Target, a bacterial protein adenylyltransferase: MVKYDVNDSSFDHKHGVLINKLGIKDPEELQSREKDRLVNAYKKAAEKYSENHAFSEKDVCDIHKLFLGDLYEWAGEYRTVDLSSENIRFCHAAYINNHMKDFSIELEALTPFTEDLNKEQILGRLGKIHGELIIIHPFRDGNGRFTRLLCDLLLMQANYLPMAVSEFYNTVFLKKYHEAIQEVWRAVDYSKLISLFDPLVSR

Starting nanobody, numbered sequentially along the chain: QVQLVESGGGLVQAGGSLRLSCAASGFTVRYQTIAWYRQAPGKEREWVAAIVSIEGYTKYADSVKGRFTISRDNAKNTVYLQMNSLKPEDTAVYYCYVVLRGKYWGQGTQVTVSA

Predicted starting complex, target first:
């Protein structure tokens, strides 16, 4: 299943899968392997990053590599092709380095999340970090799941529970999520995204 | 359509005060780090102060600490620079600045501090 409007050498159009280190051609098998890697990435990242860790641009790349490095050669490296999805045109590949540098200044200023932040502050930071990272879309794939992993690490720093992963497979929730991301992209407005996260963010 | 418009500059005697305003459009100031820079004749732009996104923590250049205060009014979508105990060396064009999927400057407002 083609996720992005792009035609590059990283995708096997005959089998409908990304070219991977394991030579997997079955989309369902590849999806299962990615799910297993995501579970492992949650464990390893929670062990690697302390409750007081301020996240950097290098950490963003390292976490993506922790997630997908066993499957893809491009894991942890910024894409060189343009991507679009759901009528959103993500950051042009030529500008990703500059935008990630600028984003990382904000990321370092807004992390770690601490216990003294109230829920409104948590949601504001979360909405901005999540929304802007999704709009930049720095990697060839895995941007959504990677961004949620980062956000869950931040929530755990402030003694919040990770957000429910199952909601991101709910078709009604996904439609609202894509609409919220379109609002971030079009209007620089995080309010819909924050409202969608509010019931998912709890202690 | 990110836009920043500065106002409030003028001529003031040393020891006086001015309040600069930076009216923003195309984004909500609460969610962005916004900075003031200044440029004196023949010099490069220098950073003066910033208000960090979300919580609004403030940061200042050493040369203005204790004299200048950056603040924001989210309802008016405006950032302020309160400048007290002004000195002739504070004479400059003052610029408002944001990084938001690009780098945006206002057109500047002149501050002139006479001896």
């Amino acid at each position: 299943m083609v996720k992005y409007d792009v035609n590059d050498s990283s995708f096997d159009h005959k089998h409908g899968v990304l070219i991977n280190k394991l030579g997997i051609k079955d989309p369902e098998e590849l999806q299962s392997r990615e799910k297993d890697r995501l579970v492992n990435a949650y464990k390893k990242a929670a062990e690697k990053y302390s409750e007081n860790h301020a996240f950097s641009e290098k950490d963003v790349c390292d976490i993506h590599k922790l997630f997908l490095g066993d499957l893809y050669e491009w894991a942890g490296e910024y894409r060189t092709v343009d991507l679009s999805s759901e009528n959103i045109r993500f950051c042009h590949a030529a500008y990703i380095n500059n935008h990630m540098k600028d984003f990382s200044i904000e990321l370092e200023a807004l992390t770690p999340f601490t216990e003294d932040l109230n829920k409104e502050q948590i949601l504001g930071r979360l909405g901005k970090i999540h929304g802007e990272l999704i709009i930049i879309h720095p990697f060839r794939d895995g941007n959504g799941r990677f961004t949620r992993l980062l956000c869950d690490l931040l929530l755990m720093q402030a003694n919040y529970l990770p957000m429910a992963v199952s909601e991101f497979y709910n078709t009604v929730f996904l439609k609202k999520y894509h609409e919220a991301i379109q609002e971030v992209w079009r209007a620089v407005d995080y309010s819909k995204l924050i409202s969608l996260f509010d019931p998912l963010v709890s202690r | 359509q990110v836009q920043l418009v500065e106002s409030g500059g003028g001529l003031v005697q040393a020891g006086g005060s001015l309040r600069l305003s930076c009216a923003a459009s195309g984004f909500t100031v609460r969610y962005q780090t916004i900075a003031w820079y200044r440029q004196a004749p023949g010099k490069e732009r220098e950073w003066v102060a910033a208000i960090v996104s979300i919580e609004g923590y403030t940061k200042y250049a050493d040369s203005v600490k204790g004299r200048f205060t950056i603040s924001r009014d989210n309802a008016k979508n405006t950032v302020y620079l309160q400048m007290n105990s002004l000195k002739p060396e504070d004479t400059a064009v003052y610029y408002c600045y944001v990084v938001l999927r690009g780098k945006y400057w206002g057109q500047g407002t002149q501050v002139t501090v006479s001896a």

All structures and outcomes here were computed, so every statement about binding is a prediction rather than a measurement.

## Mutant 1

Y31V+R101I was predicted to diminish binding severely, and the starting design remained the incumbent. In CDR1, Tyr31 had packed against the target's Tyr190 and Ile194 while its backbone hydrogen-bonded to Lys128. In CDR3, Arg101 had formed a salt bridge with the target's Glu132 and hydrogen bonds to the backbone of Val184 and Trp185. The mutant could not be placed reliably. Valine lacks the ring's reach and isoleucine cannot make arginine's polar bonds, so either loss could have been responsible.

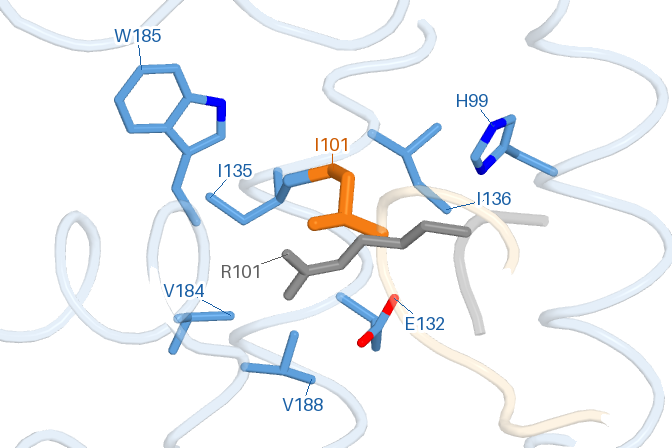
R101I is shown near target Glu132, Val184 and Trp185, with the old side chain gray, the new one orange and target residues blue. Only one of the repeated predictions is pictured each time, with dashes for its possible hydrogen bonds; a bond that most other predictions lack is treated as absent in the text.

## Mutant 2

Y57R+L100D+R101K+K103S gave a steep fall in predicted binding and was discarded. The binder's Tyr57 and Lys103 had only grazed the target's Arg125 and Asp102, respectively, whereas Leu100 had rested on its Val188. No dependable pose emerged. Aspartate would suit that nonpolar contact poorly, and lysine at 101 kept the charge but lacked arginine's broad hydrogen-bonding group. Arg57 might also have repelled target Arg125. These possibilities could not be separated.

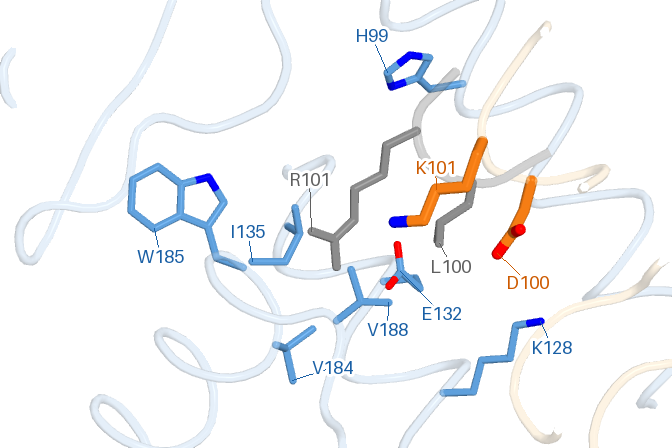
R101K and L100D are overlaid on the incumbent's pose beside target Glu132, Val184, Trp185 and Val188.

## Mutant 3

Y31F+T33I+V52I+E55D was predicted to boost binding and became the incumbent. The pose shifted. Phe31 kept the backbone bond to the target's Lys128 and its contact with Tyr190, but lay against Asp189 instead of Ile194. Ile33 traded threonine's hydrogen bond to target Glu106 for packing on Glu106 and Leu110. In CDR2, Ile52 also reached Leu110, where valine had only brushed Ala109. Asp55 preserved glutamate's salt bridge to target Arg125 and packing on Gln121, adding a backbone hydrogen bond to the latter.

Elsewhere, the binder's Val99 gained contact with Ile105 and Glu106, and its Gly102 backbone bonded to the target's Asp102. Binder Ser53 lost its bond to Glu106, and Ile54 left Arg125. Better nonpolar cover around the target's Leu110 plausibly helped, although no mutation could be credited individually.

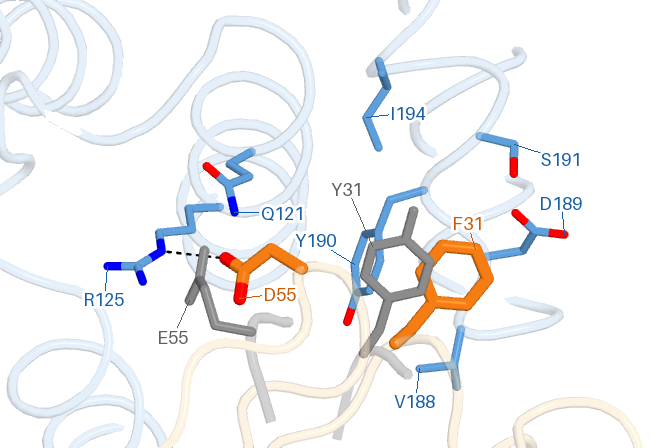
Y31F and E55D appear with target Gln121, Arg125, Asp189, Tyr190 and Ile194.

## Mutant 4

On its own, D55T was predicted to diminish binding drastically, so Asp55 was retained. This binder residue had paired with the target's Arg125 while packing and hydrogen-bonding against Gln121. With threonine there, the complex had no trustworthy arrangement. The likeliest explanation was the missing negative charge, since both glutamate and aspartate had supported the salt bridge, though threonine's branching might also have strained the loop.

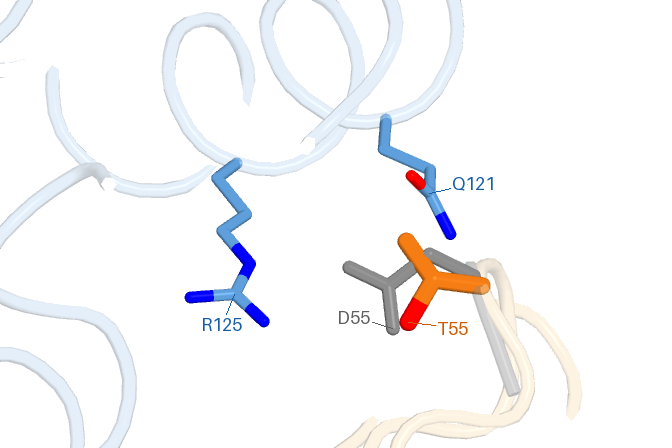
D55T is superimposed on the incumbent's pose next to target Gln121 and Arg125.

## Mutant 5

Predicted binding declined with I33L, and the incumbent stood. The binder's Ile33 had packed on target Glu106 and Leu110, but leucine merely skimmed Glu106 and Ala109. Binder Val99 also lost contact with Glu106, and the Gly102 backbone lost its bond to target Asp102. Because the two side chains are similar in size and hydrophobicity, shape probably mattered: isoleucine, branched closer to the backbone, seemed to fit this helical surface better.

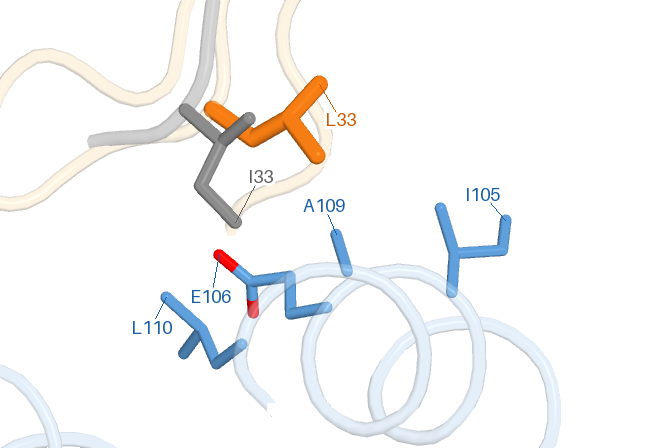
I33L is drawn with target Ile105, Glu106, Ala109 and Leu110.

## Mutant 6

F31S+I54L+D55N+L100R was expected to diminish binding greatly and was dropped. No convincing pose was found. The mutations removed the binder's ring from target Asp189 and Tyr190, reshaped the side chain over Gly124, neutralized the partner of Arg125 and put a charge where Leu100 had met Val188. Losing the acid at 55 echoed D55T, but the other mutations offered ample alternative causes.

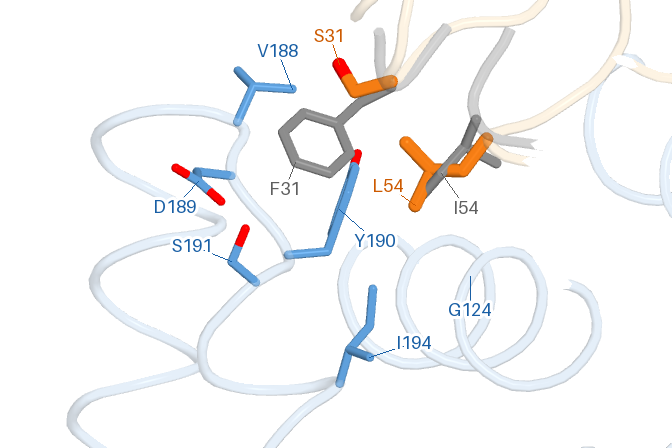
F31S and I54L are placed on the incumbent's pose near target Gly124, Asp189 and Tyr190.

## Mutant 7

Y97F left predicted binding essentially unchanged and was not adopted. Tyr97, in the binder's CDR3, had made only glancing contact with target Ile105, and phenylalanine made no persistent contact. The backbone bond from binder Asp55 to Gln121 also disappeared. Neither that bond nor the tyrosine hydroxyl appeared to contribute much.

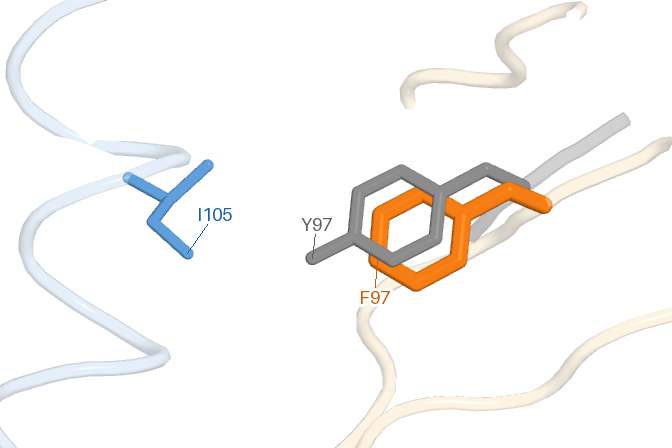
Y97F is shown beside target Ile105.

## Mutant 8

With I54Y+K103Q came a predicted boost in binding, and this mutant took over as incumbent. The binder's Ile54 had packed only on target Gly124, whereas tyrosine extended to Glu120 and Ile194 too. Glycine leaves room on a helix face, which a flat ring may cover well. At binder position 103, lysine had by then been packing and forming a salt bridge with target Asp102, and glutamine replaced these with a hydrogen bond. Binder Phe31 gained contact with Ser191, while the Asp55 backbone bond to Gln121 was lost. The wider packing offered one explanation, but the pair was not tested separately.

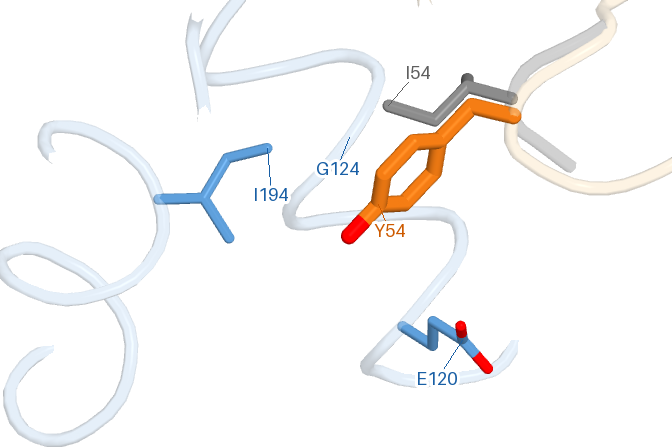
I54Y is displayed with target Glu120, Gly124 and Ile194.

## Mutant 9

Y57T was predicted to boost binding further and was carried forward as the incumbent. Tyrosine at this CDR2 position had scarcely reached the target's Arg125, but threonine hydrogen-bonded to it. The shorter side chain apparently put its hydroxyl in a more useful place, giving that arginine another polar partner alongside the binder's Asp55.

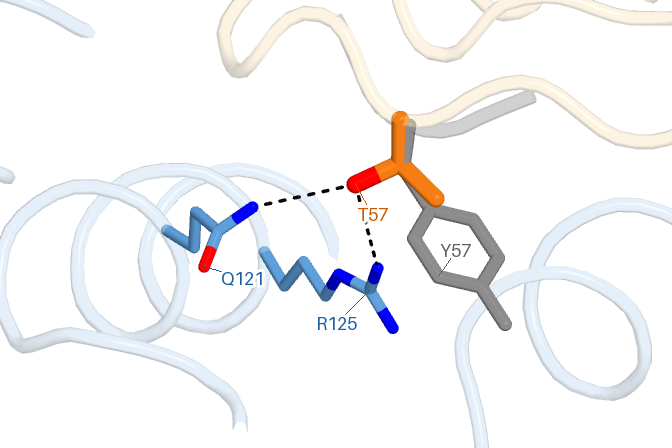
Y57T is shown near target Gln121 and Arg125.

## Mutant 10

A large predicted loss of binding followed K59L+V99Y+R101L+G102Y, which was set aside. The binder's Lys59 had bonded to the backbone of target Ala109, and Val99 had nestled against Asp102, Ile105 and Glu106. Binder Arg101 had held Glu132 and nearby backbone, while Gly102 had bonded to target Asp102. The mutant's placement was too uncertain to interpret. The leucines could not supply the side-chain hydrogen bonds, and the tyrosines may have crowded CDR3 against the helix.

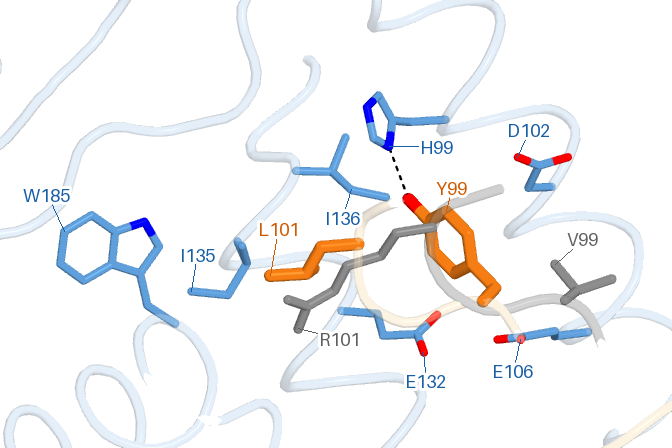
V99Y and R101L are drawn among target Asp102, Glu106, Glu132 and Trp185.

## Mutant 11

R30K made little difference to predicted binding, and arginine stayed. In the binder's CDR1, Arg30 had just brushed target Ser191, and lysine found no lasting partner. A conservative exchange at the rim of the interface seemed to have little to gain or lose.

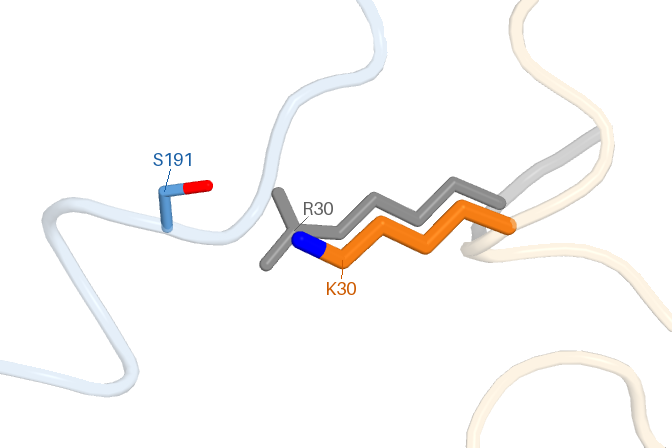
R30K appears next to target Ser191.

## Mutant 12

F31W+I33T+Y54I+L100V was predicted to diminish binding sharply and did not displace the incumbent. Here the new contacts could be read. Binder Trp31 kept the backbone bond to Lys128 and packing on Tyr190, but exchanged Asp189 for Ile194. Thr33 regained a hydrogen bond to target Glu106 while giving up the packing on it and Leu110, and binder Val99 lost Glu106 as well. Ile54 covered only target Gly124, and Val100 still met Val188. The pattern around position 33 resembled I33L, suggesting that a hydrogen bond did not compensate for isoleucine's fit, although the other mutations may have contributed.

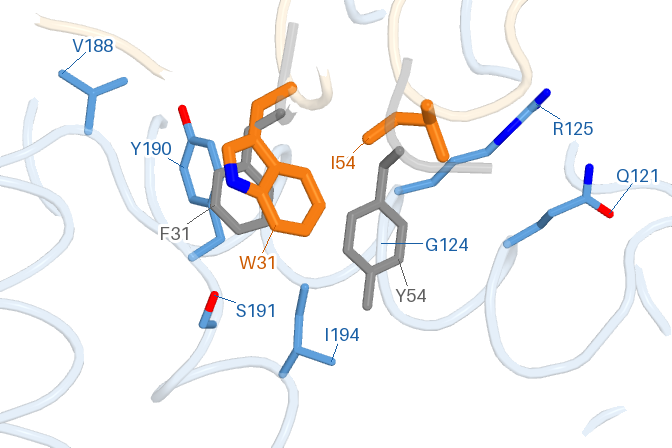
F31W and Y54I are shown with target Gly124, Tyr190 and Ile194.

## Mutant 13

Predicted binding held level with Q32E, so the incumbent kept Gln32. This CDR1 glutamine had hydrogen-bonded to the target's Lys128. Glutamate turned that into a salt bridge, but also brought negative charge close to target Glu106. Attraction and repulsion may have roughly cancelled.

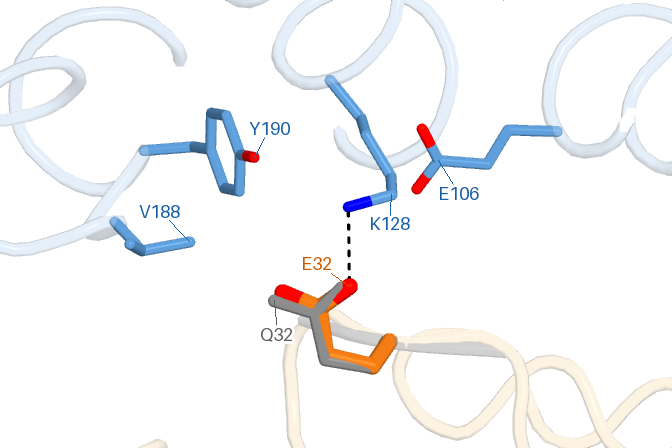
Q32E is pictured with target Glu106 and Lys128.

## Mutant 14

V29I+Q32E+Y54I+L100V was predicted neither to boost nor to diminish binding appreciably, and was not kept. Binder position 29 made no consistent target contact with either residue, and Glu32 again paired with Lys128 close to Glu106. Ile54 gave up target Glu120 and Ile194, while Val100 only grazed Val188.

Since mutant 12 shared Y54I+L100V, its decline more likely arose from F31W, I33T or both. The result also cautioned against crediting Tyr54 alone for the gain in mutant 8.

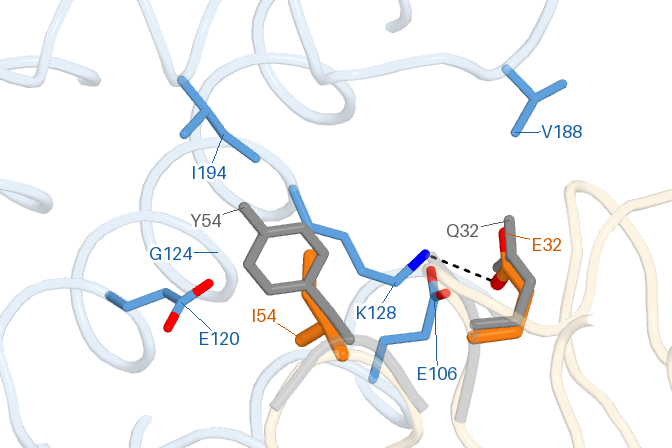
Q32E and Y54I appear with target Glu106, Glu120, Gly124, Lys128 and Ile194.

## Mutant 15

D55S+Y97N+R101M+G102E was predicted to diminish binding heavily and was rejected. It yielded no credible pose. The binder lost its charged partners for both target Arg125 and Glu132, along with its marginal ring contact at Ile105. Glutamate at binder position 102 would also have sat near the target's acidic Asp102, where glycine had made a backbone bond. Any of these could have contributed, though removing the acid at 55 had been enough in mutant 4.

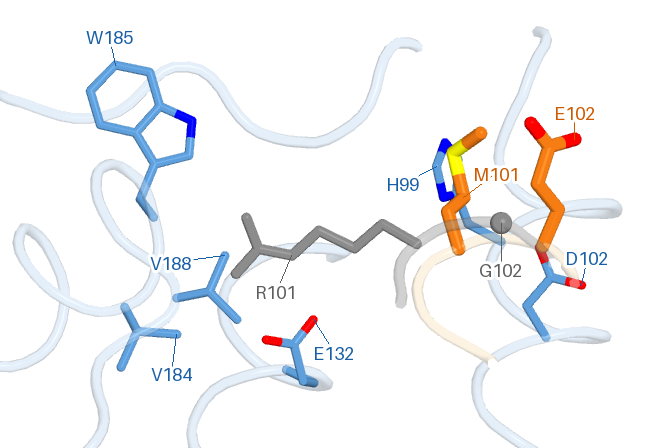
R101M and G102E are laid over the incumbent's pose near target Asp102, Glu132, Val184 and Trp185.

## What the predictions favored

The best design was mutant 9, carrying Y31F+T33I+V52I+I54Y+E55D+Y57T+K103Q. It had a confidently modelled interface and was predicted to bind far better than the starting nanobody.

Final sequence: QVQLVESGGGLVQAGGSLRLSCAASGFTVRFQIIAWYRQAPGKEREWVAAIISYDGTTKYADSVKGRFTISRDNAKNTVYLQMNSLKPEDTAVYYCYVVLRGQYWGQGTQVTVSA

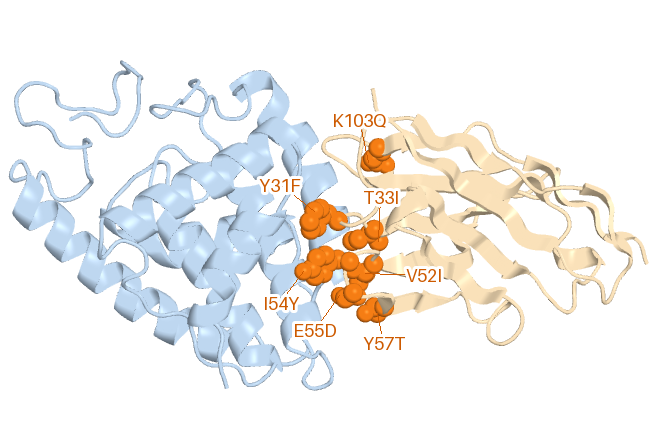
The final complex is shown with the target pale blue, the binder pale orange and side chains that differ from the start as orange spheres.

Single mutations gave the firmest guidance. The predictions favored an acid at binder position 55 and a small hydroxyl side chain at 57, both engaging the target's Arg125. They also favored isoleucine over leucine at 33, against target Glu106 and Leu110.

The evidence elsewhere came from combined mutations. Every replacement of binder Arg101, even lysine, accompanied a loss of the pose, which argued for keeping arginine against target Glu132 and the Val184 and Trp185 backbone. The favored design also placed phenylalanine at 31 on target Tyr190, isoleucine at 52 on Leu110 and a nonpolar residue at 100 on Val188. Its compact Val99 and Gly102, with polar Gln103, lay along the helix bearing target Asp102. Binder position 54 accepted tyrosine or isoleucine over Gly124, and position 32 accepted glutamine or glutamate opposite Lys128, while conservative changes at 29, 30 and 97 offered no evident gain.

Above all, the predictions argued against neutralizing binder position 55 or disturbing the fit at 33. More tentatively, they disfavored replacing Arg101, shrinking 31, putting a charge at 100, or adding bulk at 99 and 102.